# Fitting a minibinder to a phage tail tube protein

How can a small helical protein complement a surface where nonpolar strands lie beside charged loops? That is the problem posed by this site on the phage major tail tube protein from Megamonas hypermegale. All structures and binding effects here, however plausible, are computed rather than measured.

Target sequence: MKKQKKRVIRLIDAAIYEENELLGVANVEVGEISYLTDEVSGFGVGGSIDLPTTGQFDSVEITINWPAICEPAIKLAKPKFFDIQIRGALQVIGLDEVMDPDGIVISYRGMPKKFAPGKFERASTMDASNTFEATYLKMEYNDNTLMEIDKLSRKALIDGDDSMAAVKNILEG

Starting binder, with 65 residues and three helices: HHSPADDERDEAIEAILFFAFQAGRGAGMSPEEIRRRLQRILRKLDPDPNERLQRAIDEIVEEDQ

Folding the sequences together gives this model.
Amino acid sequence: MKKQKKRVIRLIDAAIYEENELLGVANVEVGEISYLTDEVSGFGVGGSIDLPTTGQFDSVEITINWPAICEPAIKLAKPKFFDIQIRGALQVIGLDEVMDPDGIVISYRGMPKKFAPGKFERASTMDASNTFEATYLKMEYNDNTLMEIDKLSRKALIDGDDSMAAVKNILEG
Amino acid sequence: HHSPADDERDEAIEAILFFAFQAGRGAGMSPEEIRRRLQRILRKLDPDPNERLQRAIDEIVEEDQ
């Protein structure tokens, strides 16, 4: 019906690891990619123009939704970069846990952007969440790298081949 | 024909393809190059994709043009 849909990668009951240590299980959403925007570019023709960055990403937004506030949610709110691995399944898993090592693995490095500790109510769920700005993300499925995005090295590999050379040519010449 | 779990799986695959499309566009790839790479990703996620998934790549690329 509509021409465009908002699409978010969702992993239900995914295992969250920091440097190979299991932190817990949560729902994860991987959102849209942010592009770098130059605020002031300098030029002669009556003002600033926002030039598109030459294909470089600024960040990817990742949200971890915990069933309730917990130690990992508080830990991940600290203002530092984290190296996180998320392990989940491609399809929705019914009522059972999702701990299948042959599924989707997302490895990212990012800085916390937002911490929502949830509501303090008599209701059962408090719904804590951590939102990150990630500058590195690798996505794997069953030992196959689907994509790898790295702002710092100006790398964007789609399907693990050719794109690295193309990206370097655009960004570094 | 399709169960609700199959539909959610297909939606997840489409979301991954869309995310990869955004990454490729941000990296300066042409629509044709992006299309080829999305087809390879799809085959890795689903070696025998249904018609919905086979069309998803064209729809994603065409919606942005």

Each round makes substitutions in the current lead, the best binder so far, and is judged against it.

## Round 1: F19A

Problem: Binder Phe19, in helix 1, lies against target Ile9, Val30, Gly31, Ile33, Leu137, Met147 and Ile149. What does F19A do?

Solution: Computed binding is about the same, and the starting design stays. Ala19 keeps only target Ile9 and Met147. Binder Ala15 gains target Arg7 and Val8, and binder Gln22 gains target Tyr35, which may offset the missing ring.

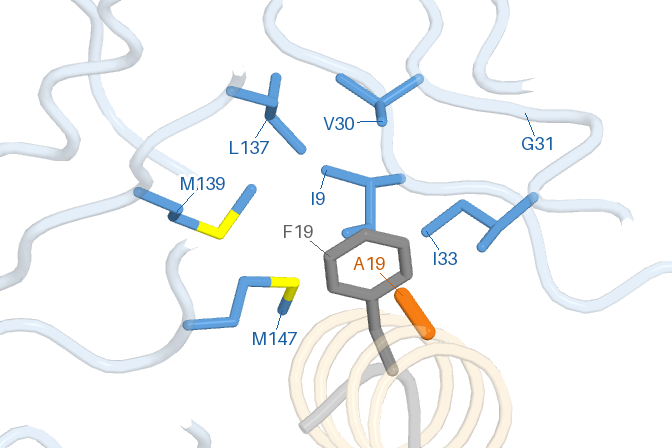
F19A is shown with the old side chain gray, the new one orange, and target residues including Ile9, Ile33 and Met147 blue. These views use one predicted model apiece and draw its polar contacts as dashes; only those that persist from model to model count as bonds in the text.

## Round 2: A15L and R25N

Problem: In helix 1, Ala15 touches target Ile9, while Arg25 grazes target Tyr35. How does A15L with R25N fare?

Solution: The pair is predicted to destabilize the complex and is dropped. Leu15 adds target Arg7, Asn25 has no steady partner, and binder Ile16 loses target Ile9. Leucine may crowd its neighbor, but either substitution could be responsible.

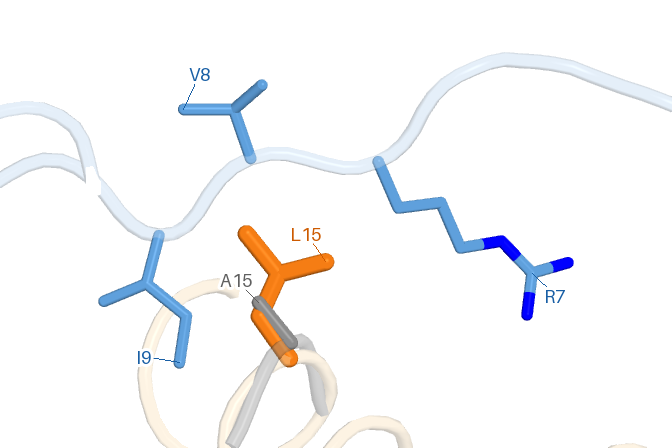
A15L is shown beside target Arg7, Val8 and Ile9.

## Round 3: I16T and I41P

Problem: Ile16 in helix 1 contacts target Ile9 and Met139; Ile41 in helix 2 contacts target Leu146 and Asp159. What follows from I16T with I41P?

Solution: Computed binding goes down sharply, and the binder cannot be placed reliably. Proline may disrupt helix 2, and threonine may weaken a nonpolar contact; their effects cannot be separated.

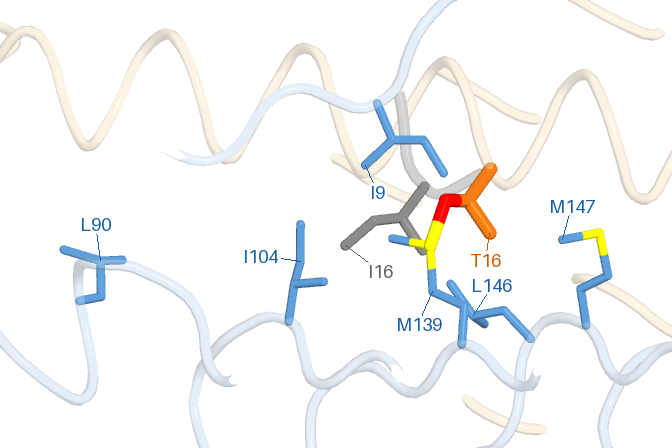
I16T appears with target Ile9, Met139 and Met147.

## Round 4: I41K

Problem: Binder Ile41 rests against target Leu146 and Asp159. What happens with I41K alone?

Solution: A large destabilization is predicted, with no trustworthy binding arrangement. Although lysine could pair with the nearby aspartate, this position probably needs nonpolar packing and tolerates charge poorly.

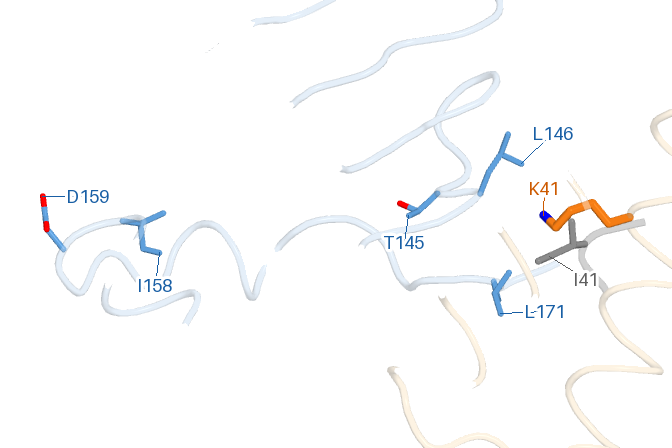
I41K is drawn near target Leu146, Ile158 and Asp159.

## Round 5: I13L

Problem: Ile13 in helix 1 leans on target Leu90. Does moving its side-chain branch through I13L matter?

Solution: Computed binding goes down. Leu13 has no lasting target contact, the binder shifts, and its Arg9 loses target Gln91. The two isomers are similarly nonpolar, so shape is the likely cause.

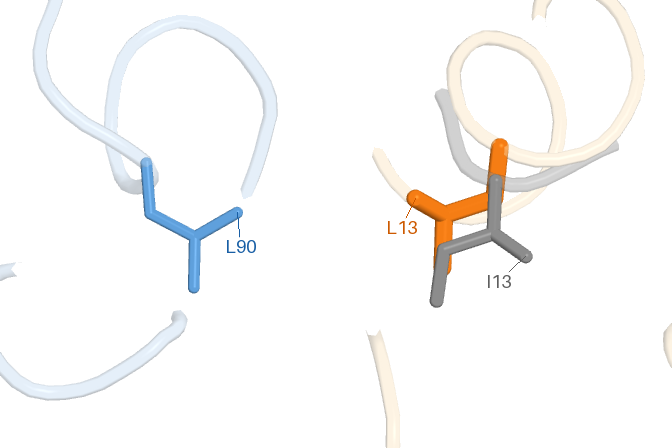
I13L is shown with target Leu90.

## Round 6: I13L and A27D

Problem: Binder Ile13 meets target Leu90, while Ala27, further along helix 1, brushes target Gly55, Phe57, Ala156 and Val167. What does I13L with A27D do?

Solution: Together they are predicted to destabilize the complex severely, leaving its geometry uncertain. I13L alone costs less, which suggests that aspartate adds a penalty by bringing charge into largely nonpolar surroundings.

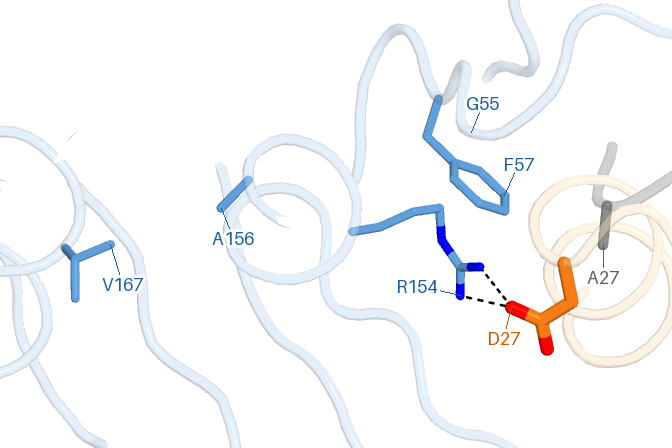
A27D appears among target Gly55, Phe57, Ala156 and Val167.

## Round 7: I13F

Problem: I13F puts an aromatic ring where binder Ile13 meets target Leu90. How does the complex respond?

Solution: Computed binding falls, so isoleucine stays. Phe13 loses target Leu90 and only skims target Tyr141, and binder Arg9 again loses target Gln91. As with leucine, nonpolar character apparently cannot replace isoleucine's shape.

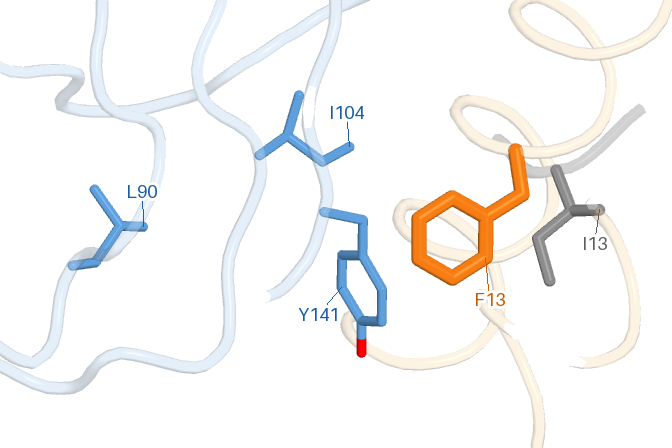
I13F is drawn with target Leu90, Ile104 and Tyr141.

## Round 8: Q22G

Problem: Gln22 in helix 1 lies along target Glu32 and Ile33. What is the effect of Q22G?

Solution: The substitution is predicted to destabilize the complex. Gly22 makes only glancing contact with target Ile33, Tyr35 and Phe57, and binder Lys44 and Leu45 lose target Leu146. Lost packing and a more flexible helix may both contribute.

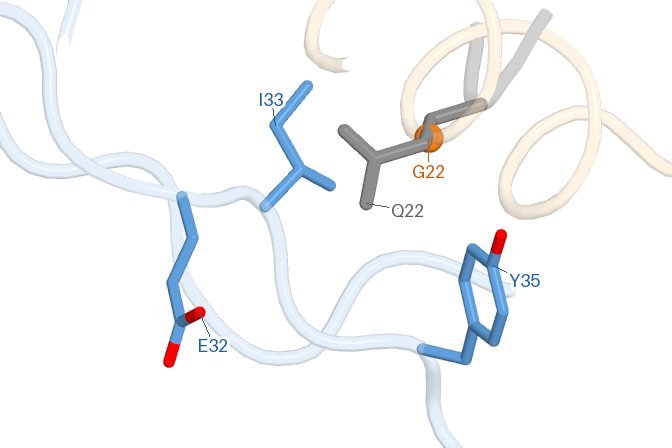
Q22G is shown beside target Glu32, Ile33 and Tyr35.

## Round 9: A23V

Problem: Ala23 in helix 1 touches target Ile149. What comes of enlarging it with A23V?

Solution: Computed binding goes up, and this design becomes the current lead. Val23 keeps target Ile149 and also reaches Ile158. Its extra methyl groups probably fill spare room between these nonpolar strand residues.

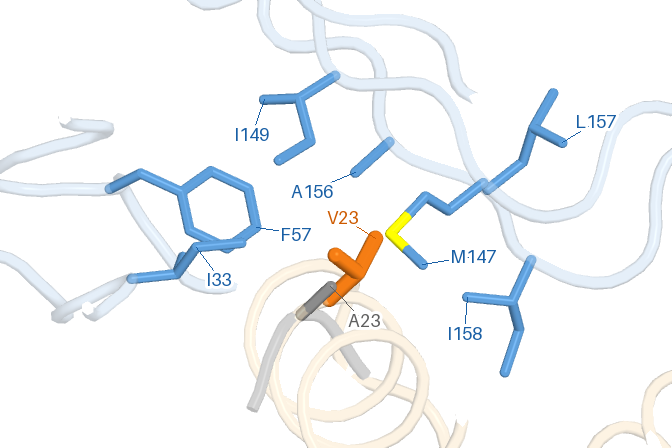
A23V appears with target Ile149, Ala156 and Ile158.

## Round 10: A27L and R37K

Problem: Binder Ala27 now sits against target Ala156. Arg37, in helix 2, contacts target Ile158 and Asp159 and hydrogen-bonds to the Ile158 backbone. How does A27L with R37K compare?

Solution: Computed binding goes down, and neither is kept. Leu27 adds target Phe57, while Lys37 touches target Ile158 without the hydrogen bond. That loss, leucine's bulk, or both could explain the result.

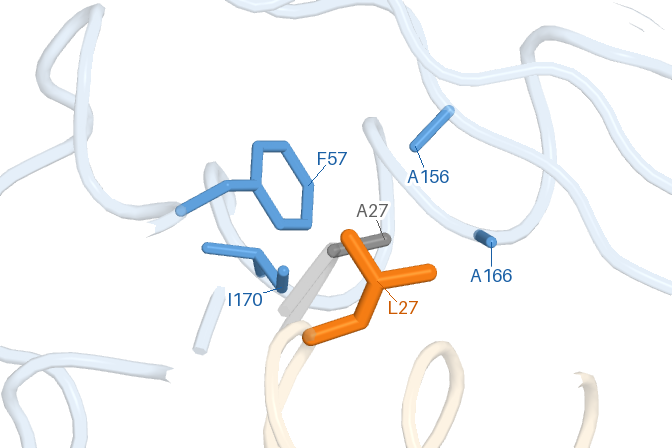
A27L is drawn near target Phe57 and Ala156.

## Round 11: R40W

Problem: Arg40 in helix 2 forms salt bridges with target Asp159 and Asp162. What does R40W bring?

Solution: It is predicted to destabilize the complex greatly. Trp40 lies against target Asn144, Leu146 and Asp159, but the binder shifts and its Lys44 also loses a salt bridge to Asp159. Aromatic packing seems a poor replacement for charge pairing along this acidic stretch.

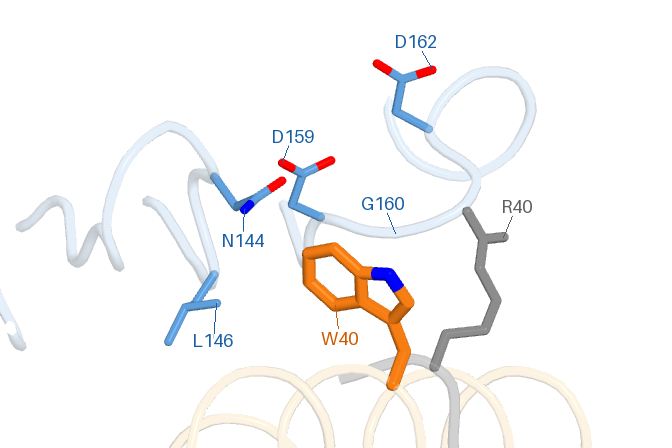
R40W is shown with target Asn144, Leu146, Asp159 and Asp162.

## Round 12: A12I and A27G

Problem: In helix 1, Ala12 scarcely reaches target Leu90, and Ala27 contacts target Ala156. What results from A12I with A27G?

Solution: The pair is predicted to stabilize the complex, and both join A23V in the current lead. Ile12 settles against target Leu90, while Gly27 only brushes target Phe57 and Ala156. Added nonpolar contact at one position and extra clearance at the other may each help, but neither is tested alone.

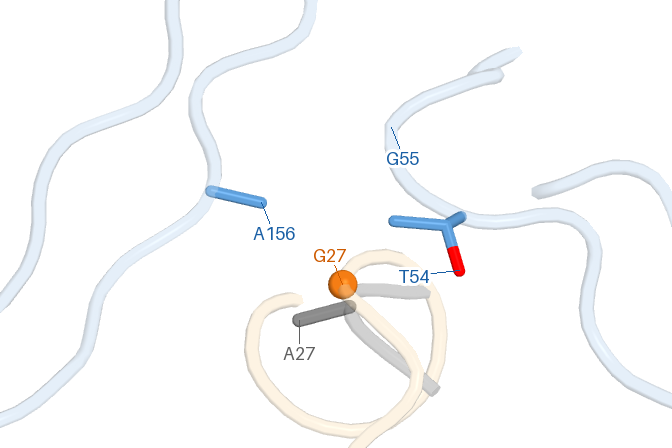
A27G appears beside target Thr54, Gly55 and Ala156.

## Round 13: F18Y and I41E

Problem: Phe18 in helix 1 rests on target Arg7, and binder Ile41 on target Leu146 and Asp159. How does F18Y with I41E fare?

Solution: Computed binding drops steeply, and no dependable placement emerges. Given I41K, charge at position 41 is the likelier cause, although tyrosine could contribute.

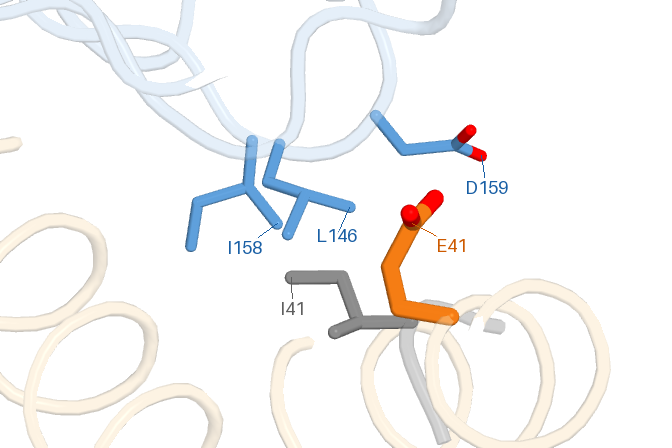
I41E is drawn with target Leu146, Ile158 and Asp159.

## Round 14: D6Q and F18E

Problem: In helix 1, Asp6 grazes target Gln91, and Phe18 meets target Arg7. What do D6Q and F18E change?

Solution: Predicted stability holds about level, and the current lead stands. Gln6 has no steady partner. Glu18 forms a salt bridge with target Arg7 and hydrogen-bonds to its backbone, and binder Glu14 also pairs with that arginine. The cost of shedding water may cancel these gains.

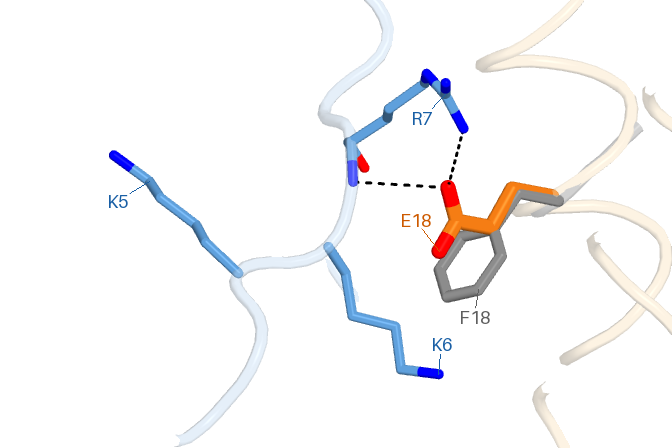
F18E is shown near target Lys5, Lys6 and Arg7.

## Round 15: F18E

Problem: What if F18E alone replaces the binder ring that lies on target Arg7?

Solution: Computed binding again hardly moves. Glu18 keeps the contact and forms the salt bridge, suggesting that a carboxylate and a ring serve this arginine about equally well.

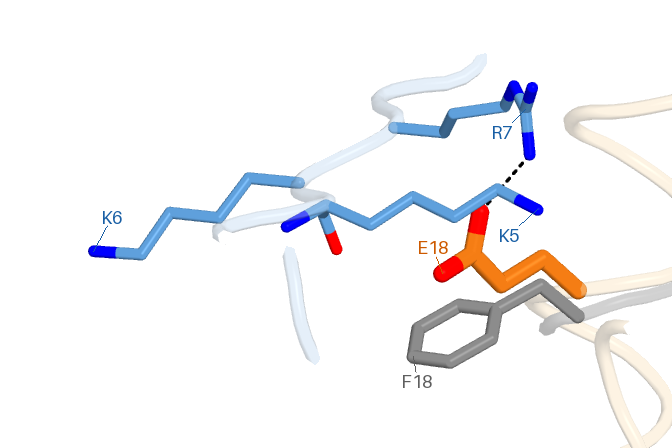
F18E appears with target Lys5, Lys6 and Arg7.

## Round 16: E8Q and A15G

Problem: In helix 1, Glu8 has no regular target partner, and Ala15 touches target Ile9. What follows from E8Q with A15G?

Solution: No clear change in stability is predicted. Gln8 skims target Ile12, and Gly15 skims target Val8 and Ile9. New contacts from binder Ile12 to target Leu11 and binder Phe19 to target Ile149 bring no evident net gain.

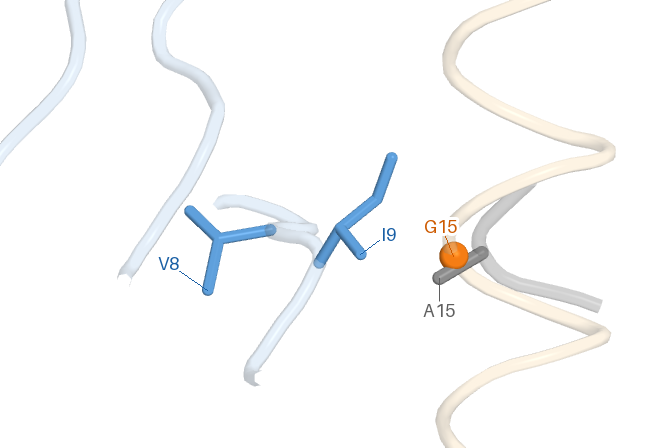
A15G is drawn beside target Val8 and Ile9.

## Round 17: A15G

Problem: On its own, A15G removes the binder methyl group that meets target Ile9. What is the effect?

Solution: Computed binding is essentially unchanged. Gly15 lightly touches target Val8 and Ile9 with no gains elsewhere, so the methyl group probably contributes little.

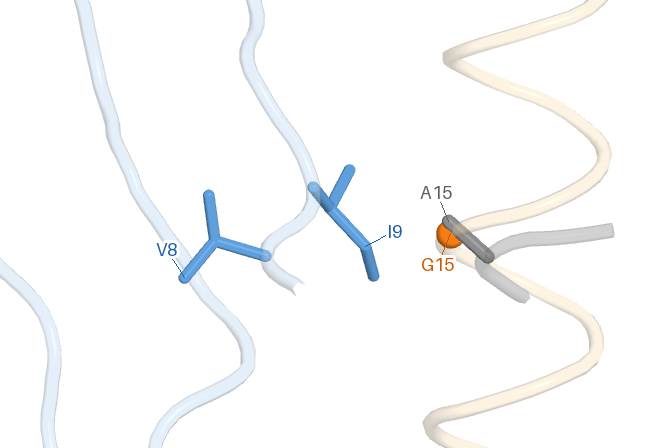
A15G is shown with target Val8 and Ile9.

## Round 18: E8Q and R9K

Problem: Binder Glu8 lacks a steady contact, while its helix 1 neighbor Arg9 lies along target Leu90 and Gln91. How does E8Q with R9K compare?

Solution: The complex is predicted to be about as stable, so neither is adopted. Lys9 keeps both contacts, probably because it also has a long aliphatic stem, and Gln8 grazes target Ile12 and Val92. Binder Ala5 and Asp6 gain hydrogen bonds to target Gln91 without apparent benefit.

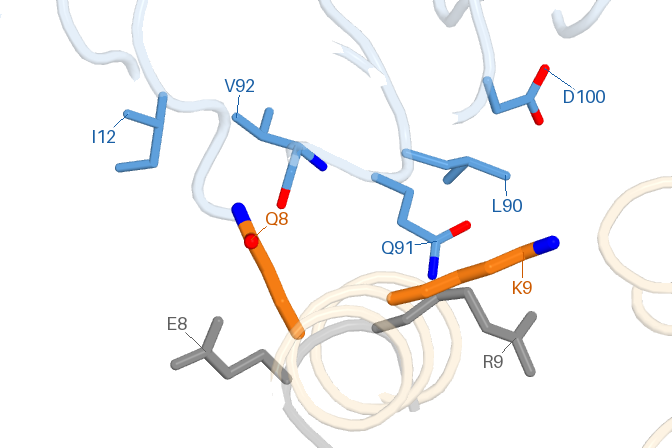
R9K and E8Q appear with target Ile12, Leu90, Gln91 and Val92.

## What this target wants from a binder

The best design carries A12I, A23V and A27G. Its computed binding is far above that of the starting design, and its interface is predicted with confidence.

Final sequence: HHSPADDERDEIIEAILFFAFQVGRGGGMSPEEIRRRLQRILRKLDPDPNERLQRAIDEIVEEDQ

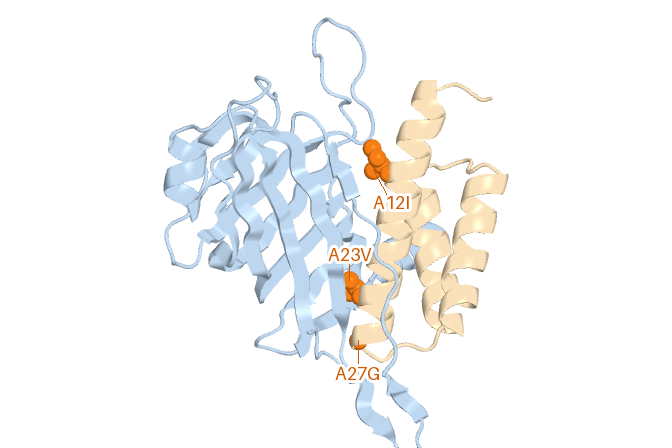
The final complex shows the target in pale blue and the binder in pale orange, with side chains that differ from the start as orange spheres.

The predictions favor a closely fitted nonpolar face on helix 1. Binder Ile12 and Ile13 meet target Leu90, binder Ile16 meets target Ile9 and Met139, and binder Val23 now meets target Ala156 and Ile158. Glutamine is preferred to glycine at position 22. Position 27 appears to suit a small residue, although the evidence there, as at 12 and 16, comes only from paired substitutions. Other contacts are more forgiving: the binder tolerates Lys9, Gly15, Glu18 and even Ala19.

On helix 2, the predictions favor nonpolar Ile41 against target Leu146 and positive Arg40 beside target Asp159. Binder Arg37 probably helps too, through hydrogen bonds to the target backbone. They argue against charge or proline at binder position 41, tryptophan at 40, leucine or phenylalanine at 13, and probably bulk or negative charge at 27.